# Point mutations in an antibody Fv against a helix-hairpin-helix protein

The target was a bacterial helix-hairpin-helix domain-containing protein.

Target sequence: MPFSTTERQALLSLKGVGPKVIERLEQLGFHSLADLKNSTVDDITQQAASMVGSTCWKNSPQAKAAIANVLALASTLSLR

Starting Fv, with heavy and light chains each numbered sequentially: VH: QVQLQESGPGLVKPSQTLSLTCSFSGFSLTTEYLAVGWIRQPSGKGLEWLAYITDDGSTRYNPSLKSRLTISKDTSKNQVSLKITSVTAADTAVYFCARIALASFDYWGQGTLVTVSS VL: DIQMTQSTSSLSASVGDRVTITCRASQRISKLVAWYQQKPGKAVKLLIYYASVLQSGVPSRFSGSGSGTDYTLTISSLQQEDFATYFCQQASNYSITFGQGTKLEIK

In silico complex, binder last:
Amino acid sequence: MPFSTTERQALLSLKGVGPKVIERLEQLGFHSLADLKNSTVDDITQQAASMVGSTCWKNSPQAKAAIANVLALASTLSLR
Amino acid sequence: QVQLQESGPGLVKPSQTLSLTCSFSGFSLTTEYLAVGWIRQPSGKGLEWLAYITDDGSTRYNPSLKSRLTISKDTSKNQVSLKITSVTAADTAVYFCARIALASFDYWGQGTLVTVSS
Amino acid sequence: DIQMTQSTSSLSASVGDRVTITCRASQRISKLVAWYQQKPGKAVKLLIYYASVLQSGVPSRFSGSGSGTDYTLTISSLQQEDFATYFCQQASNYSITFGQGTKLEIK
């Protein structure tokens, strides 16, 4: 299942987060911000690297920053 | 451009209710995952968070002050208000409003001084 | 309630120095930690959020790190405009608390 329209729009507003980043998260089994709540940047970037067979994404400062923004957004659920 | 501006009474007498208004532009509090909060700073001292209100209307208060605080919003006017009841000299401070995005205060107003004095 | 302690209230340094400011939480917290710069007469400025992400428009000499209870702000090469007061802030458990501030002064 994809992210909801509301969550997808919020994700797309984040620096470095485009359709490809969202697609990668969905392929890893993340379908909502709540699913990301207990994840770490390192866990997600490592899983994405394993899925595509390359360490380039794992080591990318830009990819890490994009995932940090995703996790920061997901963490705001705890403020509600 | 995101901007926030505080307005308040300047001077308030002890035991009265302090009312503050935050007027903002460049965003709406109908946008998901945003909030507006209030922070105060007594002269020469640190920052103290007071309250925030989210886009969905959830409110949170500093527990040490919760019984005296009420935060509300008027989304159509792009305004957030804070009331502090039963004020004393300890409530004398500069009051800031600020937007919350990604759990952080990313844009702040310039602050408004409120003095509690007889 | 979670307390954030900045053990150093005042720090003297020279232009070009590497400066580190530390903030300790009273218990383990999430990475919902931010750093702010305050100068007299200016709006408070967000520098770092989510412990380590640089806010847009903030010079790259600023960086943040940490996890658990210990969080740091680093200025890699201090500039004249960096003399200010710095606050850490956490947002875990529906509550927001600030450190007491560290004033960075010219040596």
């Amino acid at each position: 299942m994809p992210f909801s329209t509301t969550e997808r729009q919020a994700l797309l507003s984040l620096k470095g987060v485009g359709p490809k980043v969202i697609e990668r998260l969905e392929q890893l089994g993340f379908h909502s911000l709540a699913d990301l709540k207990n994840s770490t940047v390192d866990d997600i970037t490592q899983q994405a690297a394993s899925m595509v067979g390359s360490t380039c994404w794992k080591n990318s400062p830009q990819a890490k920053a994009a995932i940090a923004n995703v996790l920061a957004l997901a963490s705001t659920l705890s403020l509600r | 451009q995101v901007q926030l501006q505080e307005s308040g009474p300047g001077l308030v007498k002890p035991s009265q209710t302090l009312s503050l208004t935050c007027s903002f532009s460049g965003f709406s509090l109908t946008t998901e995952y945003l909030a507006v909060g209030w922070i105060r700073q007594p002269s020469g001292k640190g920052l103290e968070w007071l309250a925030y209100i989210t886009d969905d209307g959830s409110t949170r208060y500093n527990p040490s002050l919760k019984s005296r605080l009420t935060i509300s919003k008027d989304t159509s006017k792009n305004q957030v208000s804070l009331k502090i009841t039963s004020v004393t000299a300890a409530d004398t401070a500069v009051y800031f409003c600020a937007r919350i995005a990604l759990a952080s205060f990313d844009y702040w107003g310039q602050g408004t001084l409120v003095t509690v004095s007889s | 309630d979670i307390q954030m302690t900045q053990s150093t209230s005042s720090l003297s340094a020279s232009v070009g120095d590497r400066v580190t400011i530390t903030c300790r939480a009273s218990q383990r917290i999430s990475k919902l930690v931010a750093w702010y710069q305050q100068k007299p007469g200016k709006a408070v400025k967000l520098l770092i959020y989510y412990a380590s992400v640089l806010q847009s428009g903030v010079p790259s000499r600023f960086s943040g790190s940490g996890s658990g209870t210990d969080y740091t702000l680093t200025i890699s090469s201090l500039q004249q405009e960096d003399f200010a007061t710095y606050f850490c802030q956490q947002a875990s458990n529906y509550s927001i608390t600030f450190g007491q501030g560290t004033k960075l002064e010219i040596k």

All structures and binding outcomes here were predicted by a computer model, and none was measured.

## Heavy R60E

Computed binding went down with heavy R60E. In the starting design, this CDR-H2 arginine hydrogen-bonded to the backbone of target Arg80. Glutamate made no lasting contact, and heavy Ser58 also lost its packing against Arg80. An extra negative charge may have been unwelcome in a loop that already carried two aspartates.

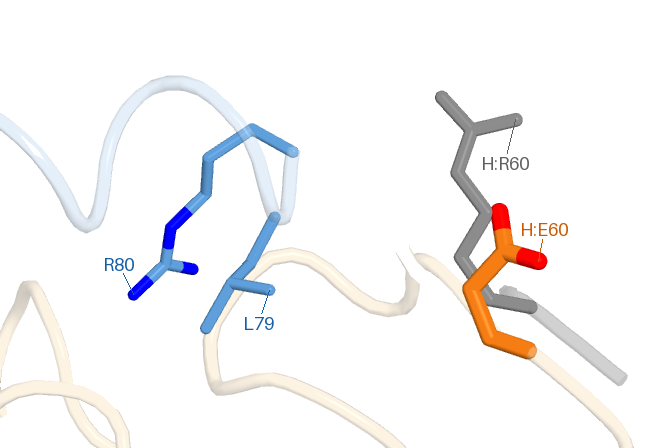
Heavy R60E near target Leu79 and Arg80, with the old side chain in gray, the new one in orange and target residues in blue. Each close-up shows one of several predicted models, with close polar atoms joined by dashes; a bond that most other predictions lack is treated as absent in the text.

## Light Y50R

Light Y50R was predicted to be severely damaging. The CDR-L2 tyrosine had rested against target Ala68, Leu71 and Ala72, a nonpolar patch of helix that probably suited a ring better than a charged chain. The arginine mutant could not be placed reliably, so its contacts were unknown.

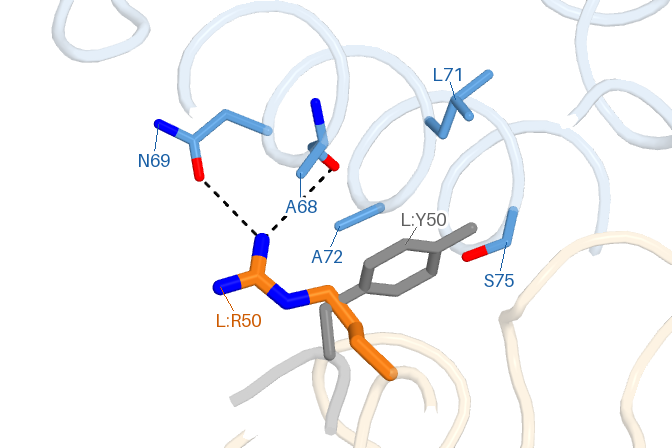
Light Y50R beside target Ala68, Leu71 and Ala72.

## Heavy S58T

Heavy S58T raised computed binding and became the best design so far. Serine and threonine both lay against target Arg80 from CDR-H2, so the contacts alone did not explain the gain. Threonine's methyl group may have offered a better surface for the arginine to rest on.

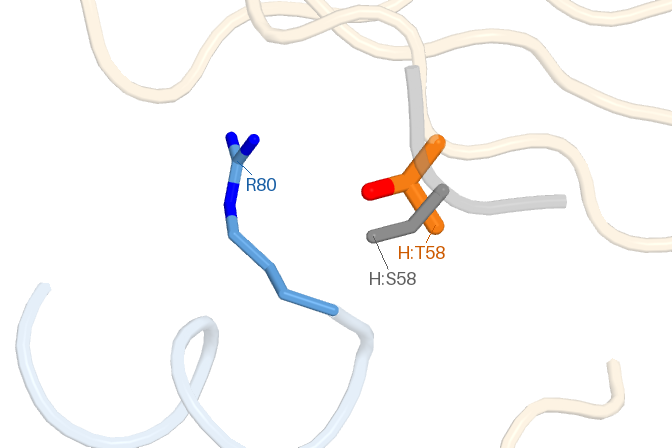
Heavy S58T next to target Arg80.

## Light Y50V

Added to the S58T design, light Y50V sent computed binding sharply down. In this background the tyrosine covered target Leu71 and Ala72, whereas valine gave no dependable model of the complex. Although hydrophobic, valine is short and branched, and probably could not span the same surface.

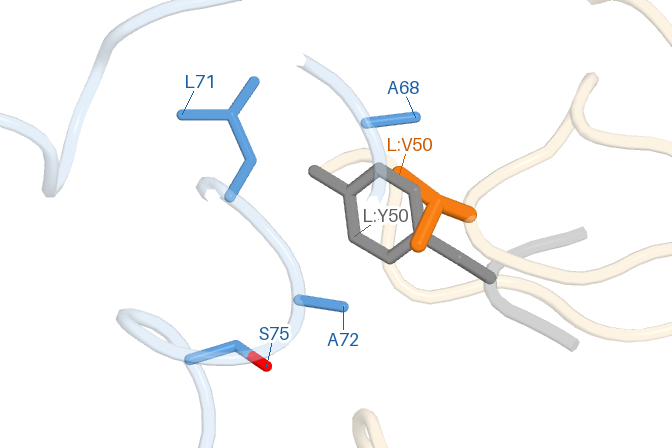
Light Y50V with target Ala68, Leu71, Ala72 and Ser75.

## Light Y50H

The prediction for light Y50H was also a large loss. Histidine kept a ring where tyrosine had met target Leu71 and Ala72, but the binding arrangement became uncertain. A smaller, more polar ring was apparently a poor substitute on this patch.

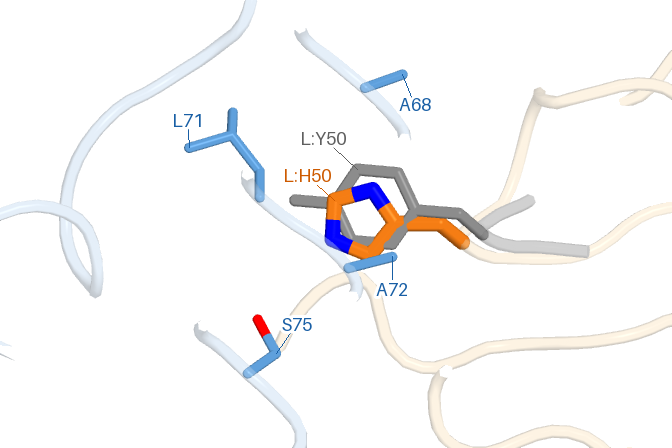
Light Y50H facing target Ala68, Leu71, Ala72 and Ser75.

## Heavy L102G

Computed binding fell steeply with heavy L102G. This CDR-H3 leucine had nestled against target Leu14, in a loop, and Ala72 and Leu73, in a helix. The glycine mutant had no trustworthy placement. Removing the side chain likely emptied a hydrophobic site and may also have loosened CDR-H3.

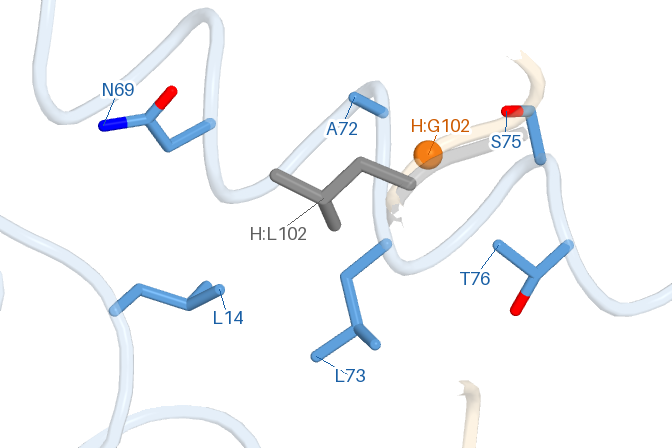
Heavy L102G among target Leu14, Ala72 and Leu73.

## Light V53Y

Light V53Y was strongly damaging in the prediction. Valine in CDR-L2 only grazed target Ala68 and Asn69, while tyrosine made fuller contact with Ala65 and Ala68. That added packing did not account for the loss, though the large ring may have been awkward to accommodate beside the helix.

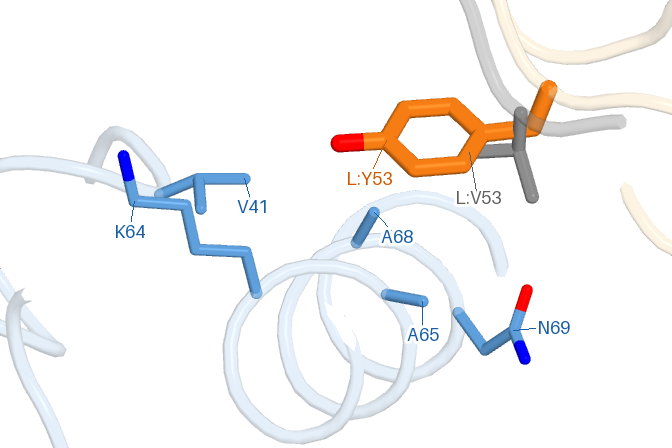
Light V53Y near target Ala65, Ala68 and Asn69.

## Heavy D55Q

A large drop in computed binding followed heavy D55Q. The CDR-H2 aspartate had formed a salt bridge with target Arg80, and with glutamine the model did not settle on a convincing complex. Glutamine can hydrogen-bond but is longer and neutral, which suggested that this position needed the charge, the short reach or both.

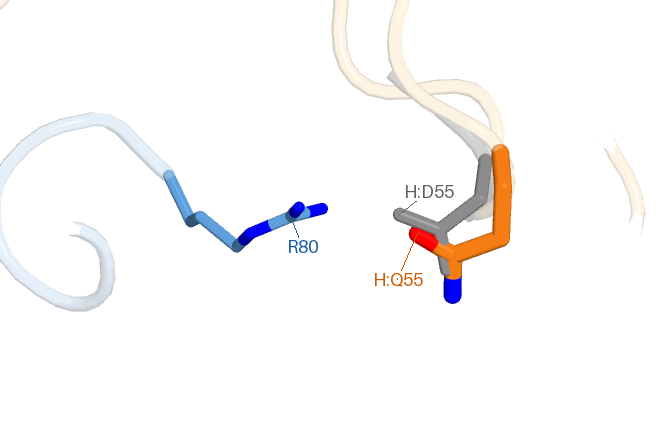
Heavy D55Q beside target Arg80, with the mutant overlaid on the earlier design's pose.

## Heavy L34Q

Heavy L34Q lowered computed binding. Both leucine and glutamine at this CDR-H1 position only brushed target Arg80, so the contacts offered no explanation. Leucine may have helped support the surrounding loops in a way that a polar side chain could not.

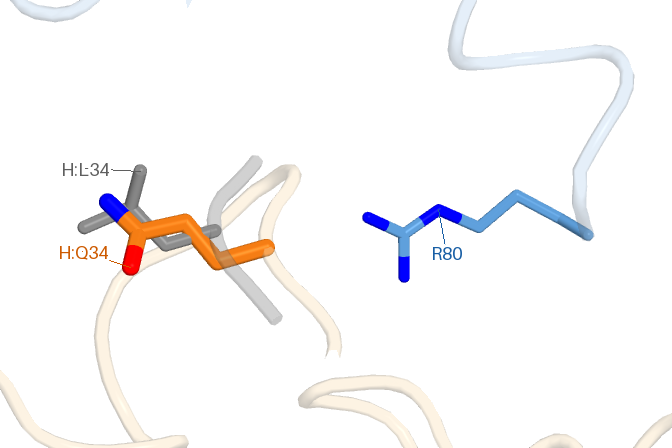
Heavy L34Q and target Arg80.

## Heavy D56Y

With heavy D56Y, computed binding went down a long way. The CDR-H2 aspartate's salt bridge to target Arg80 gave way to a hydrogen bond and packing from tyrosine. Other contacts with Arg80 shifted too: heavy Tyr33 gained packing and light Tyr94 lost it, while heavy Thr58 replaced heavy Arg60 in bonding to its backbone. The bulky ring seemed to have forced a less favorable arrangement around the target's last residue.

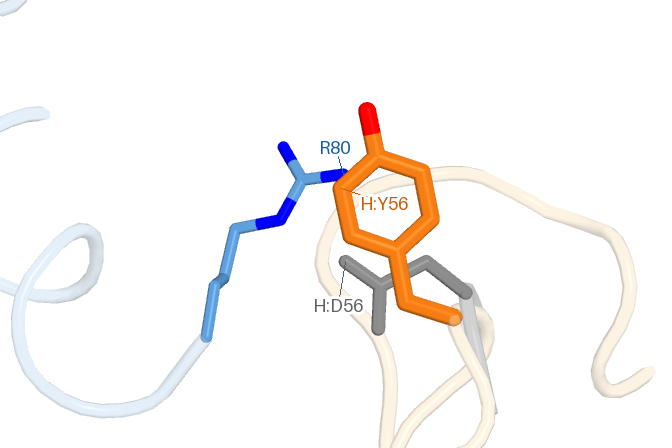
Heavy D56Y alongside target Arg80.

## Heavy R60G

Heavy R60G was predicted to be advantageous and joined S58T in the best design so far. Glycine gave up the hydrogen bond to the backbone of target Arg80 and had no persistent contact of its own, but heavy Tyr33 now leaned against Arg80. Removing the long side chain may have let the target's end settle differently. Since glutamate and glycine both lost the bond, the damage from R60E more likely came from glutamate itself.

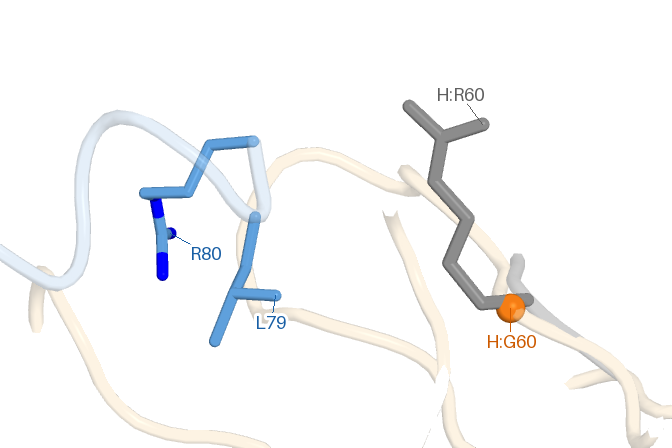
Heavy R60G near target Leu79 and Arg80.

## Light L32S

Computed binding went up with light L32S, which was carried forward with both heavy mutations. The CDR-L1 leucine had simply pressed against target Ser75, whereas serine hydrogen-bonded to it. Elsewhere, heavy Tyr52 gained packing against target Leu79, light Tyr49 did so against target Ala72, and light Asn93 formed a backbone-to-backbone hydrogen bond with target Ser78. A small polar residue plausibly matched the Ser75 hydroxyl and let the helix sit closer.

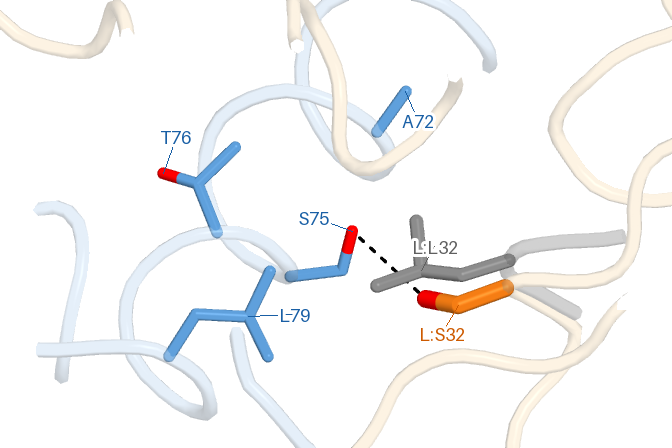
Light L32S with target Ala72, Ser75, Thr76 and Leu79.

## Heavy L102W

Against the best design so far, heavy L102W was predicted to be highly damaging. Tryptophan kept leucine's contacts with target Leu14 and Ala72 but lost Leu73. Light Tyr50 picked up target Ser75, and light Ile96 replaced light Ala91 against target Leu79. Together with the glycine result, this pointed to a site that needed filling but had limited room.

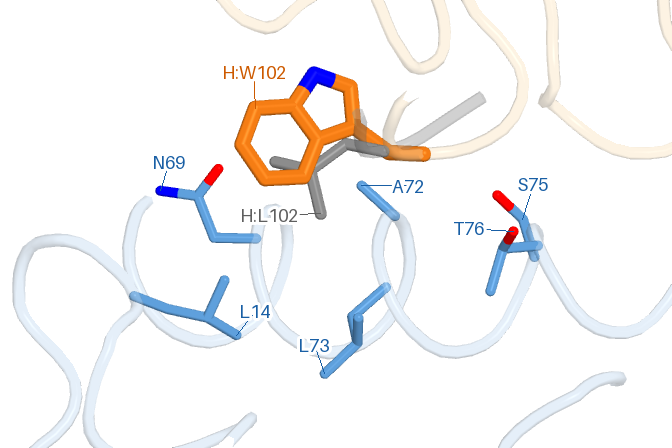
Heavy L102W among target Leu14, Ala72 and Leu73.

## Heavy Y52V

Heavy Y52V cut computed binding drastically. The CDR-H2 tyrosine had both packed against target Leu79 and hydrogen-bonded to its backbone, and valine did neither. Light Ala91 also lost Leu79, and light Asn93 lost its bond to target Ser78, although light Tyr94 gained packing there. Valine presumably lacked the reach and the hydroxyl needed to hold the end of the helix.

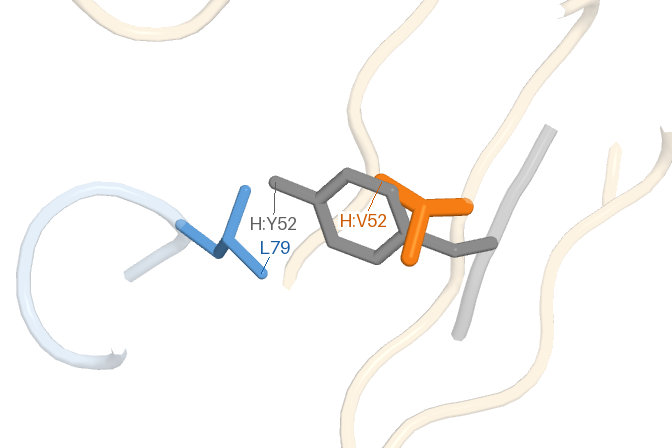
Heavy Y52V next to target Leu79.

## Light Y94P

Light Y94P was predicted to be tolerated, with no clear gain, and was not kept. The CDR-L3 tyrosine had shared a backbone hydrogen bond with target Ser78 and lain against Leu79 and Arg80. Proline, which has no backbone NH, only skimmed Ser78 and Leu79. Heavy Tyr33, light Ala91 and light Asn93 also lost contacts with this stretch. Why so much change cost so little was unclear, although a stiffer loop might have compensated.

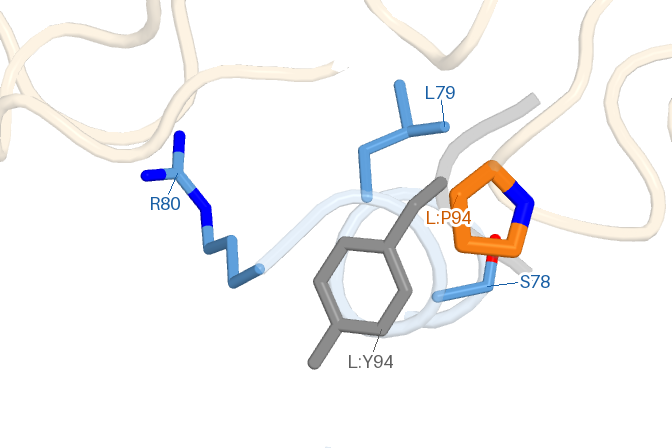
Light Y94P beside target Ser78, Leu79 and Arg80.

## Heavy D56S

Computed binding stayed about level with heavy D56S, so the aspartate remained. Serine gave up the salt bridge and made only glancing contact with target Arg80. Neighboring heavy Asp55 may have supplied enough negative charge, which would make bulk the likelier problem in D56Y.

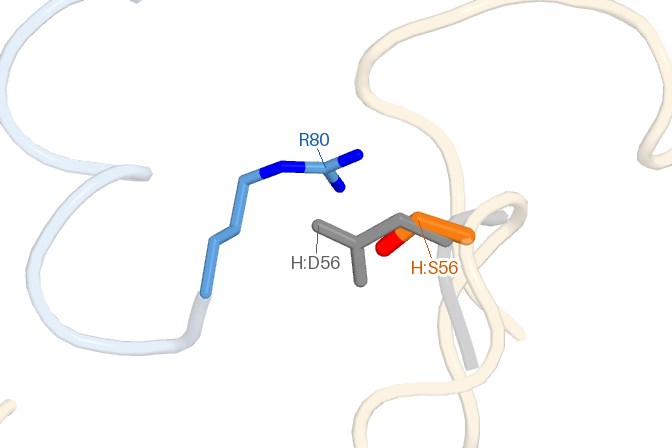
Heavy D56S and target Arg80.

## Heavy T58A

Heavy T58A made little difference to computed binding and was not carried forward. Alanine rested against target Arg80 as threonine had, though heavy Tyr33 lost its packing there and light Ala91 lost target Leu79. The hydroxyl thus seemed dispensable in this background, consistent with a methyl group being the useful part.

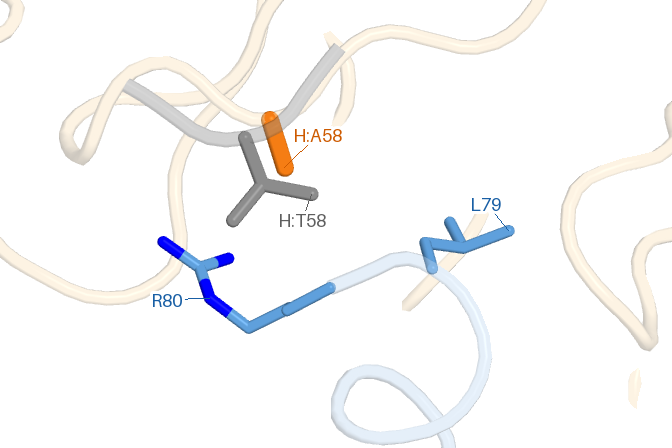
Heavy T58A near target Leu79 and Arg80.

## The best design and what the predictions favor

The best design overall was heavy S58T + heavy R60G + light L32S. Its computed binding was far above that of the start, and its interface was modelled with confidence.

Final sequence: VH: QVQLQESGPGLVKPSQTLSLTCSFSGFSLTTEYLAVGWIRQPSGKGLEWLAYITDDGTTGYNPSLKSRLTISKDTSKNQVSLKITSVTAADTAVYFCARIALASFDYWGQGTLVTVSS VL: DIQMTQSTSSLSASVGDRVTITCRASQRISKSVAWYQQKPGKAVKLLIYYASVLQSGVPSRFSGSGSGTDYTLTISSLQQEDFATYFCQQASNYSITFGQGTKLEIK

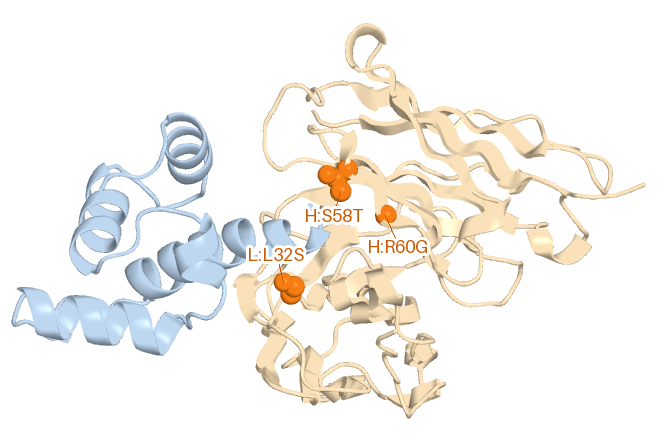
The whole final complex, with the target in pale blue, the binder in pale orange and side chains that differ from the start as orange spheres.

On the target's nonpolar surface, the predictions favor a close match in size: leucine at heavy 102 against target Leu14, Ala72 and Leu73, and tyrosine at light 50 across target Ala68, Leu71 and Ala72. Further along the helix, target Ser75 is better served by a small hydrogen-bonding serine at light 32 than by leucine. Heavy Glu32, heavy Tyr33 and light Tyr49 also touched the target, but were never varied.

At the target's end, the predictions favor heavy Tyr52 for holding Leu79 and heavy Asp55 for pairing with Arg80. Small residues suit the nearby positions: aspartate or serine at heavy 56, threonine or alanine at heavy 58, and glycine at heavy 60. Light 94 accepts proline as well as tyrosine.

They disfavor shrinking the tyrosines at light 50 and heavy 52, putting arginine at light 50, greatly resizing heavy Leu102, and placing glutamine at heavy 34 or 55 or glutamate at heavy 60. Bulky rings at light 53 and heavy 56 are also best avoided, since both made new contacts while computed binding fell sharply.